# A nanobody against an actinomycete tRNA synthetase RNA-binding protein

Target, a tRNA synthetase RNA-binding protein from Actinomycetes, or possibly one domain of it: MHDVEIREGTIRLGQLLKLASLVEDGVEAAELIRNGLVKVNGDIEERRGRQLAEGDVVEVNGEKVRLVAQT

Starting nanobody: QLQLVESGGGLVQAGGSMRLSCAASGSISGYLVGWHRQAPGKQRELVAAVWENVIVYDDSVKGRFTISRDNTKNTVYLQMNSLKVEDTAVYYCARGSGINVDNFDYWGQGTQVTVSS

Computed backbone of the complex, before any changes:
Amino acid sequence: MHDVEIREGTIRLGQLLKLASLVEDGVEAAELIRNGLVKVNGDIEERRGRQLAEGDVVEVNGEKVRLVAQT
Amino acid sequence: QLQLVESGGGLVQAGGSMRLSCAASGSISGYLVGWHRQAPGKQRELVAAVWENVIVYDDSVKGRFTISRDNTKNTVYLQMNSLKVEDTAVYYCARGSGINVDNFDYWGQGTQVTVSS
Repeated sequence: MHDVEIREGTIRLGQLLKLASLVEDGVEAAELIRNGLVKVNGDIEERRGRQLAEGDVVEVNGEKVRLVAQT
Repeated sequence: QLQLVESGGGLVQAGGSMRLSCAASGSISGYLVGWHRQAPGKQRELVAAVWENVIVYDDSVKGRFTISRDNTKNTVYLQMNSLKVEDTAVYYCARGSGINVDNFDYWGQGTQVTVSS
């Protein structure tokens, strides 16, 4: 599981997938999400705009990313 | 074209601290910006990157290095604490056009950091 730091606020699921290099671009992010291949906190998430905050865990293709507090 | 100029490198003892700066000739607001390093005989590797409120660190520097930026000065910083000999490398500042940490478009010429035991 890989940790990504986040300050106050949120990041959208599609943006996180791109930032963490789990996808090549926004088209791939949208496709994986729409096809039920992305989980947030263990549940399938089909909204590219799902807002993620500290403590959330995203999983795709067997890789997990957790958002953790900065500092 | 956007130019990135690193400064602050030099020689430091292990356990010491150093702060790198990267001055951009244009806006960095809203862009992915970050630091990479290349040790002798190794490939360039990501050290840290920041986009908006999200920061990514390489595992080898977590807890020791802190990336920050000042958008009003178009400047990116890397604070390096508890330095180790293995941190010796040329450090490059970079800016990306997207938010993918594998895709940086603009690179500085680099600044040498040497950590002696």

The site comprised a target strand (D3 to I6), the following loop, and a helix bearing Q15, K18 and L19 that ended in another loop at S21. The nanobody's CDR2 lay along the strand and reached the helix, while CDR3 covered the helix and its exit. Numbering is sequential along each chain and follows no antibody scheme.

All structures and changes in binding were computed, not measured. Each trial was compared with the parent, the best design up to that point.

## CDR3 on the helix

Trial 1 made I99E, and the predicted consequence was greatly weakened binding. In the parent, I99 of CDR3 rested against target Q15 and K18. The variant could not be placed reliably, so its contacts were unknown, but the nearby lysine apparently did not make a carboxylate an adequate substitute for hydrocarbon.

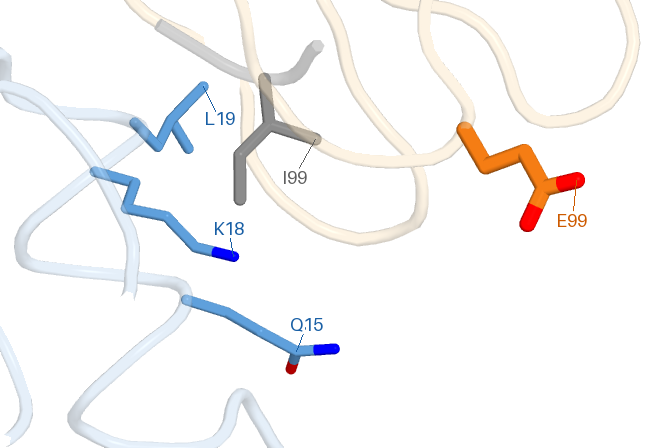
I99E laid onto the parent's pose, with the old side chain gray, the new one orange, and target Q15, K18 and L19 blue. Dashes in these pictures mark polar contacts in a single prediction; the text goes by what most predictions agree on, which may be fewer bonds.

Due to I99V, in trial 2, the modelled interaction was undermined. Again no dependable pose emerged. Valine is one carbon smaller than isoleucine and may have covered target Q15 and K18 less fully.

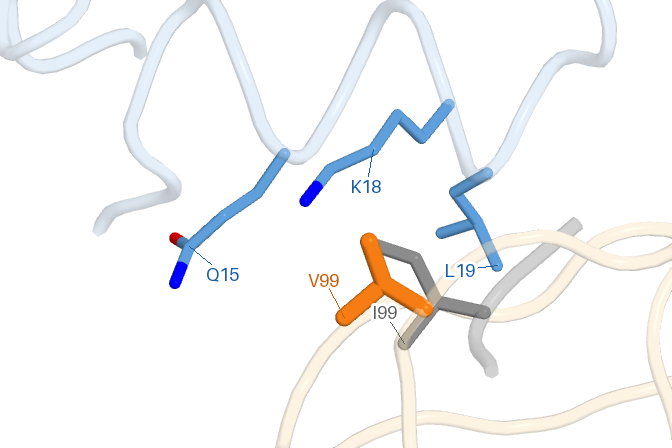
I99V beside target Q15, K18 and L19.

With V101M, in trial 3, binding was expected to be comparable. The CDR3 valine touched target L19, and methionine extended to A20 as well. Its flexibility may have offset the added contact, and the parent was retained.

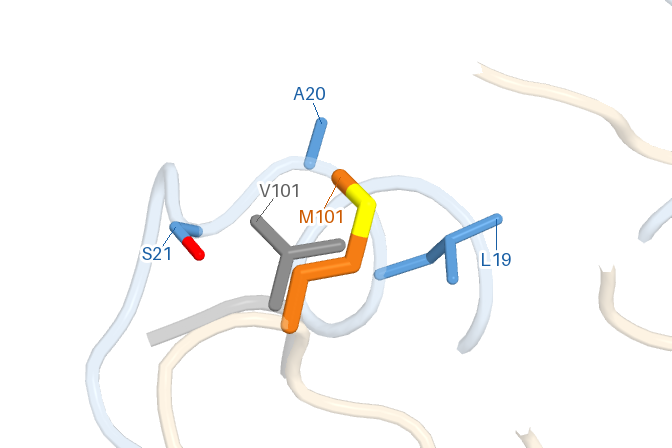
V101M with target L19, A20 and S21.

## The strand and the helix exit

In trial 4, I55M had the predicted consequence of strengthening binding. This CDR2 position kept its main-chain hydrogen bond with target E5 and its contact with target Q70, while methionine added packing against E5. Binder W51 also gained contact with target L19. The longer, unbranched chain probably lay more easily along the strand, and I55M was carried forward.

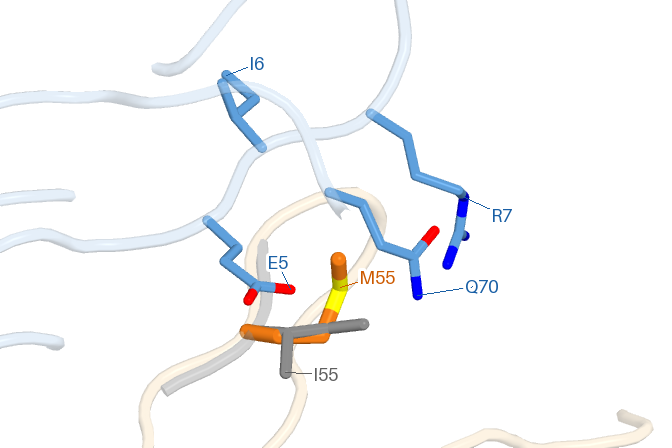
I55M with target E5, I6, R7 and Q70.

Owing to D102Y, the computed interaction was undermined in trial 5. The CDR3 aspartate had formed a hydrogen bond with target S21, whereas tyrosine merely leaned against it. That small hydroxyl-bearing residue seemed better served by a compact polar partner.

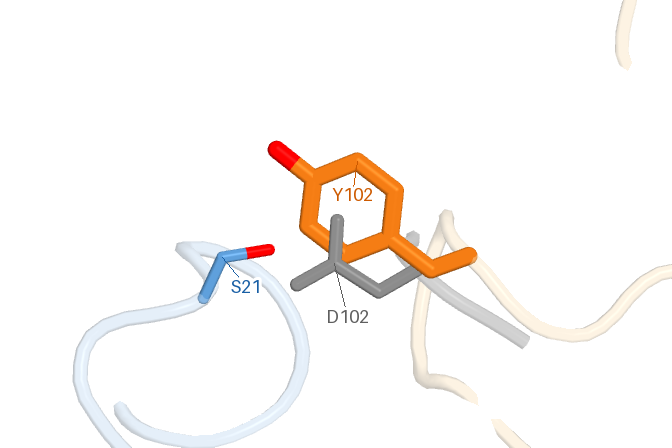
D102Y next to target S21.

With N100Y, in trial 6, binding was predicted to be far poorer. In the parent, N100 of CDR3 hydrogen-bonded to the target backbone at V23 and E24. Tyrosine bonded to that backbone at E24, D25 and G26, and packed against K18 and V23 to D25. These broader contacts did not explain the loss.

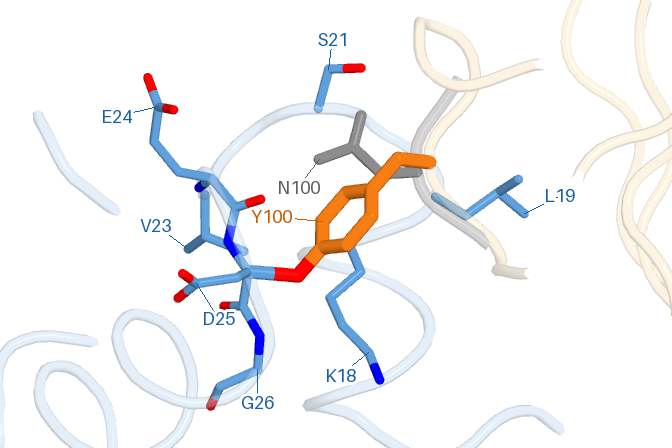
N100Y among target K18, S21 and V23 to G26.

## The helix face and the CDR2 turn

The computed consequence of I99M, in trial 7, was weakened binding. Methionine met target Q15 and K18 just as isoleucine had, so the contacts offered no clear cause. A branched, less mobile side chain may have fitted their aliphatic portions better.

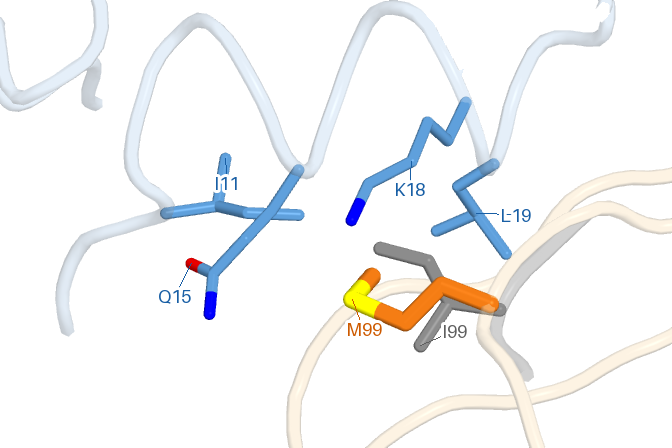
I99M with target I11, Q15, K18 and L19.

Due to E52L, in trial 8, the predicted interaction was weakened. The backbone of this CDR2 residue had hydrogen-bonded to target R7, but leucine only grazed it, and binder W51 lost target L19. Since the missing bond came from the main chain, the mutation probably acted by shifting the turn.

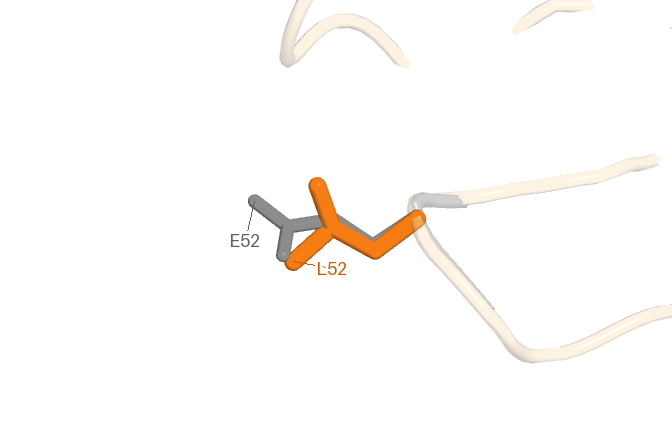
E52L, with no target residue near enough to be drawn.

Once V101I was made, in trial 9, binding was expected to be better. Isoleucine packed against target L19 and A20 and gained a main-chain hydrogen bond with L19. Binder N100 settled against target S21 but lost its bond to the E24 backbone, and binder W51 lost target L19. Methionine had also reached A20, so the advantage plausibly lay in how the branched side chain seated the backbone. V101I joined I55M in the parent.

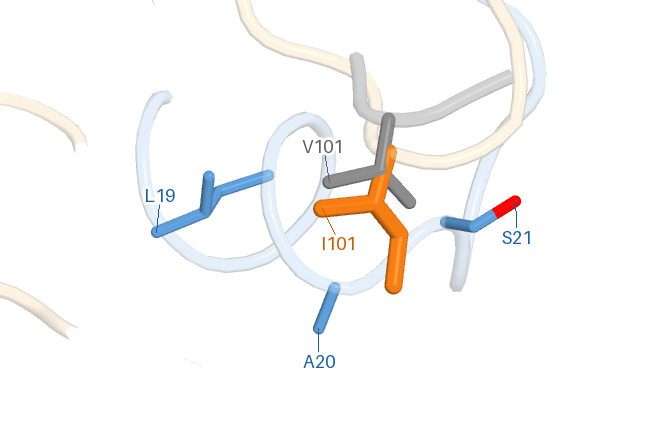
V101I against target L19, A20 and S21.

Trial 10 repeated I99V in this new parent, and the predicted consequence was again weaker binding. Valine kept the isoleucine's contacts with target Q15, K18 and L19, but binder N100 let go of target S21, and binder I101 lost its main-chain bond. Gains elsewhere, including binder W51 and V56 against target L19, did not compensate. The larger side chain may have helped to position its CDR3 neighbours.

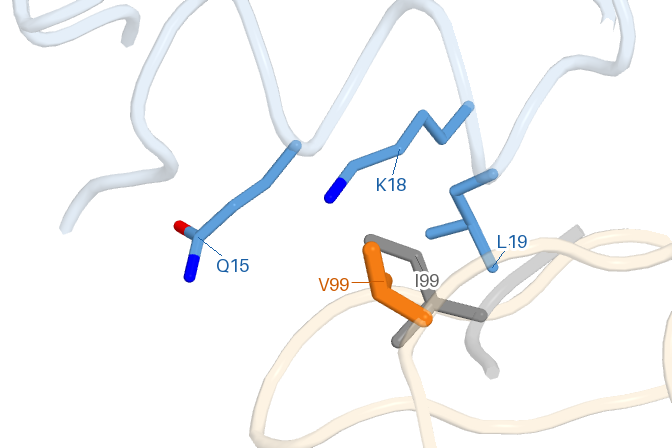
I99V with target Q15, K18 and L19.

Because of N100V, the modelled interaction was undermined in trial 11. Asparagine had hydrogen-bonded to target S21 and the V23 backbone, whereas valine, lacking a polar side chain, only touched target K18. The bonds from binder I101 and D102 to the target also disappeared, suggesting that the amide supported a wider polar network.

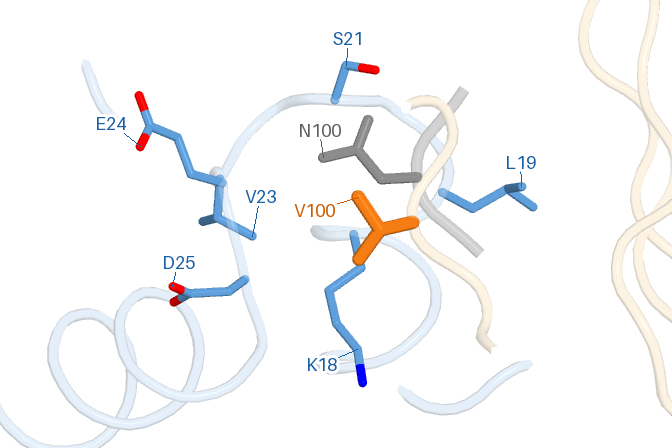
N100V near target K18, S21, V23 and E24.

## Around target V4 and L19

With L32I, in trial 12, predicted binding was comparable. This CDR1 leucine only brushed target L19, and isoleucine made no lasting target contact, although binder W51 regained L19. The position seemed too peripheral for the exchange to matter, and the parent was kept.

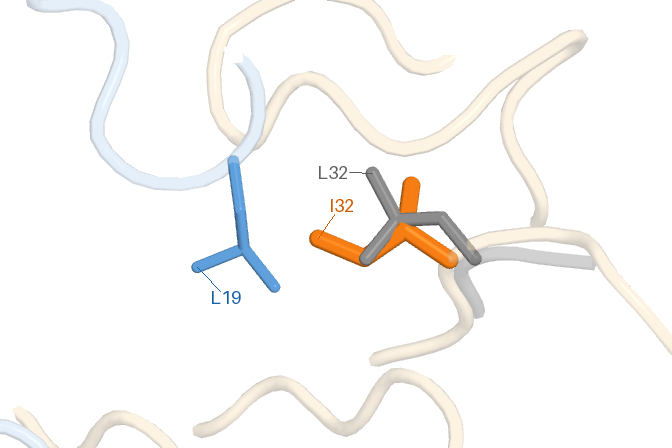
L32I and target L19.

Due to V56I, in trial 13, the computed interaction was reinforced. In the parent this CDR2 valine touched only target V4, while isoleucine reached V4, L19 and A20. Binder W51 also returned to target L19. The extra carbon probably filled nonpolar space between strand and helix, and V56I was carried forward.

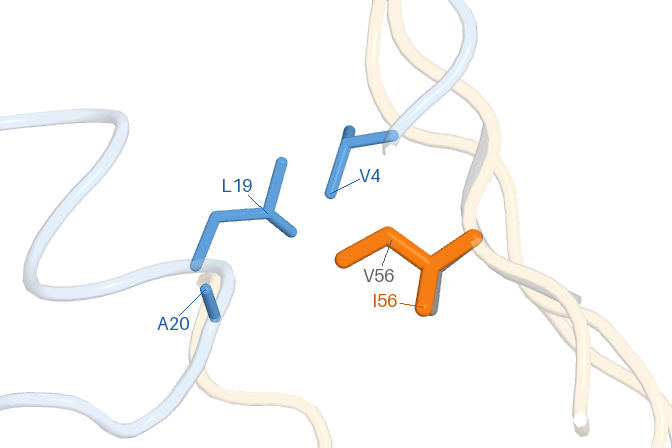
V56I with target V4, L19 and A20.

## The loop after the strand

Trial 14 made N53W, with greatly weakened binding as the predicted consequence. In CDR2, N53 had packed against target I6 and hydrogen-bonded to the backbone of R7 and T10. Tryptophan kept these contacts and added others at target E8 and T10, but binder E52 lost its bond to R7, and framework K62 its bond to the target D3 backbone. Accommodating the indole may have displaced the surrounding chain.

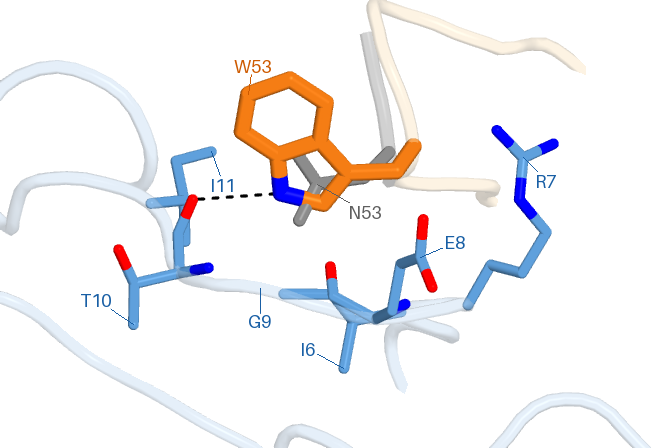
N53W beside target I6 to I11.

Owing to N53G, in trial 15, the modelled interaction was severely undermined. Glycine retained only the main-chain bond with target R7, giving up I6 and T10, and the same bonds from binder E52 and K62 vanished. Together, these trials suggested that the turn depended on a side chain of asparagine's size and polarity.

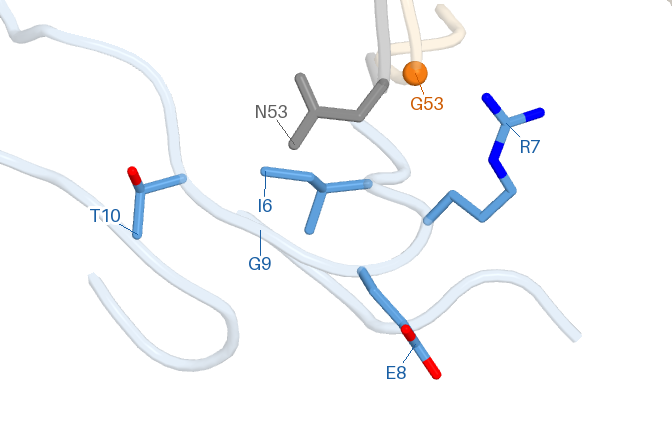
N53G beside target I6 to T10.

## Either side of the helix

With N100R, in trial 16, binding was expected to be poorer. The parent's asparagine touched and hydrogen-bonded to target S21. Arginine lost that bond while keeping the contact, and reached onward to pack against target E24 and bond to the V23 and E24 backbone. As with tyrosine, greater reach seemed no substitute for a compact amide.

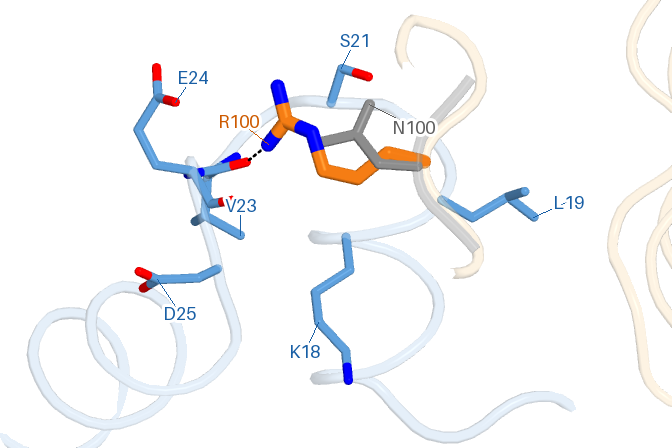
N100R with target S21, V23, E24 and their neighbours.

The predicted consequence of I56Y, in trial 17, was weakened binding. Tyrosine gave up the packing against target V4, L19 and A20 and only skimmed D3, while binder K62 lost its bond to the D3 backbone. The ring was probably too large for the space that isoleucine filled.

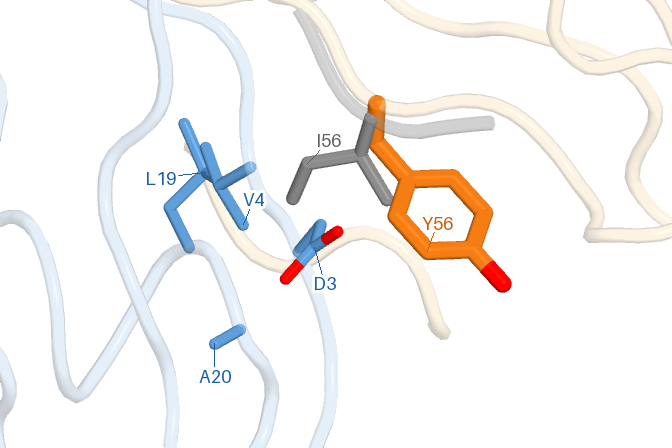
I56Y with target D3, V4, L19 and A20.

After N103H, in trial 18, the computed interaction was essentially undisturbed. This CDR3 asparagine had no persistent target contact, and histidine scarcely reached target E24, consistent with a position on the rim. The mutation was not retained.

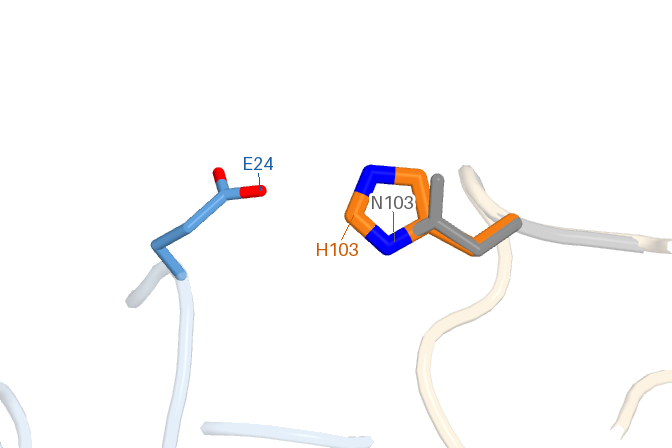
N103H and target E24.

## The interface as a whole

The best design carried I55M+V56I+V101I. It was predicted to bind far better than the starting nanobody, and its interface was modelled with confidence.

Final nanobody: QLQLVESGGGLVQAGGSMRLSCAASGSISGYLVGWHRQAPGKQRELVAAVWENVMIYDDSVKGRFTISRDNTKNTVYLQMNSLKVEDTAVYYCARGSGINIDNFDYWGQGTQVTVSS

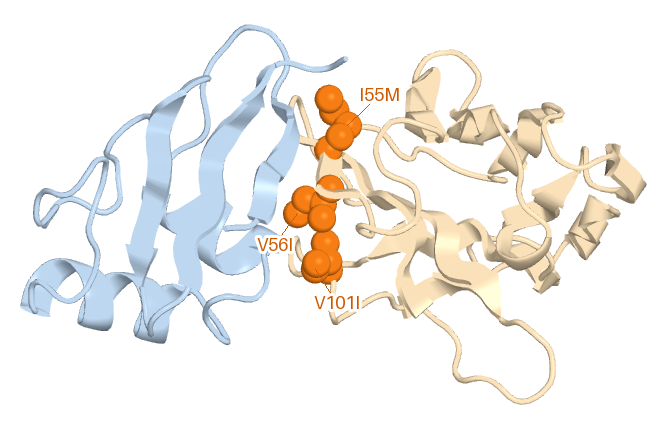
The final complex, with the target pale blue, the binder pale orange, and the side chains of I55M+V56I+V101I as orange spheres.

The predictions favored a binder that paired its CDR2 backbone with target E5 and R7 and surrounded target L19 with nonpolar side chains, here W51, V54, I56, I99 and I101. Isoleucine was the best residue tried at binder positions 56, 99 and 101, and methionine outperformed it along the strand at 55. The target's loops favored compact polar partners: asparagine at binder positions 53 and 100, and aspartate at 102. Positions 32 and 103 tolerated the mutations tried.

The predictions argued against aromatic bulk at binder positions 53, 56, 100 and 102, glycine at 53, leucine at 52, valine or arginine at 100, and a charged, shorter or unbranched side chain at 99. They favored modest adjustments to nonpolar packing that left the small polar residues in place.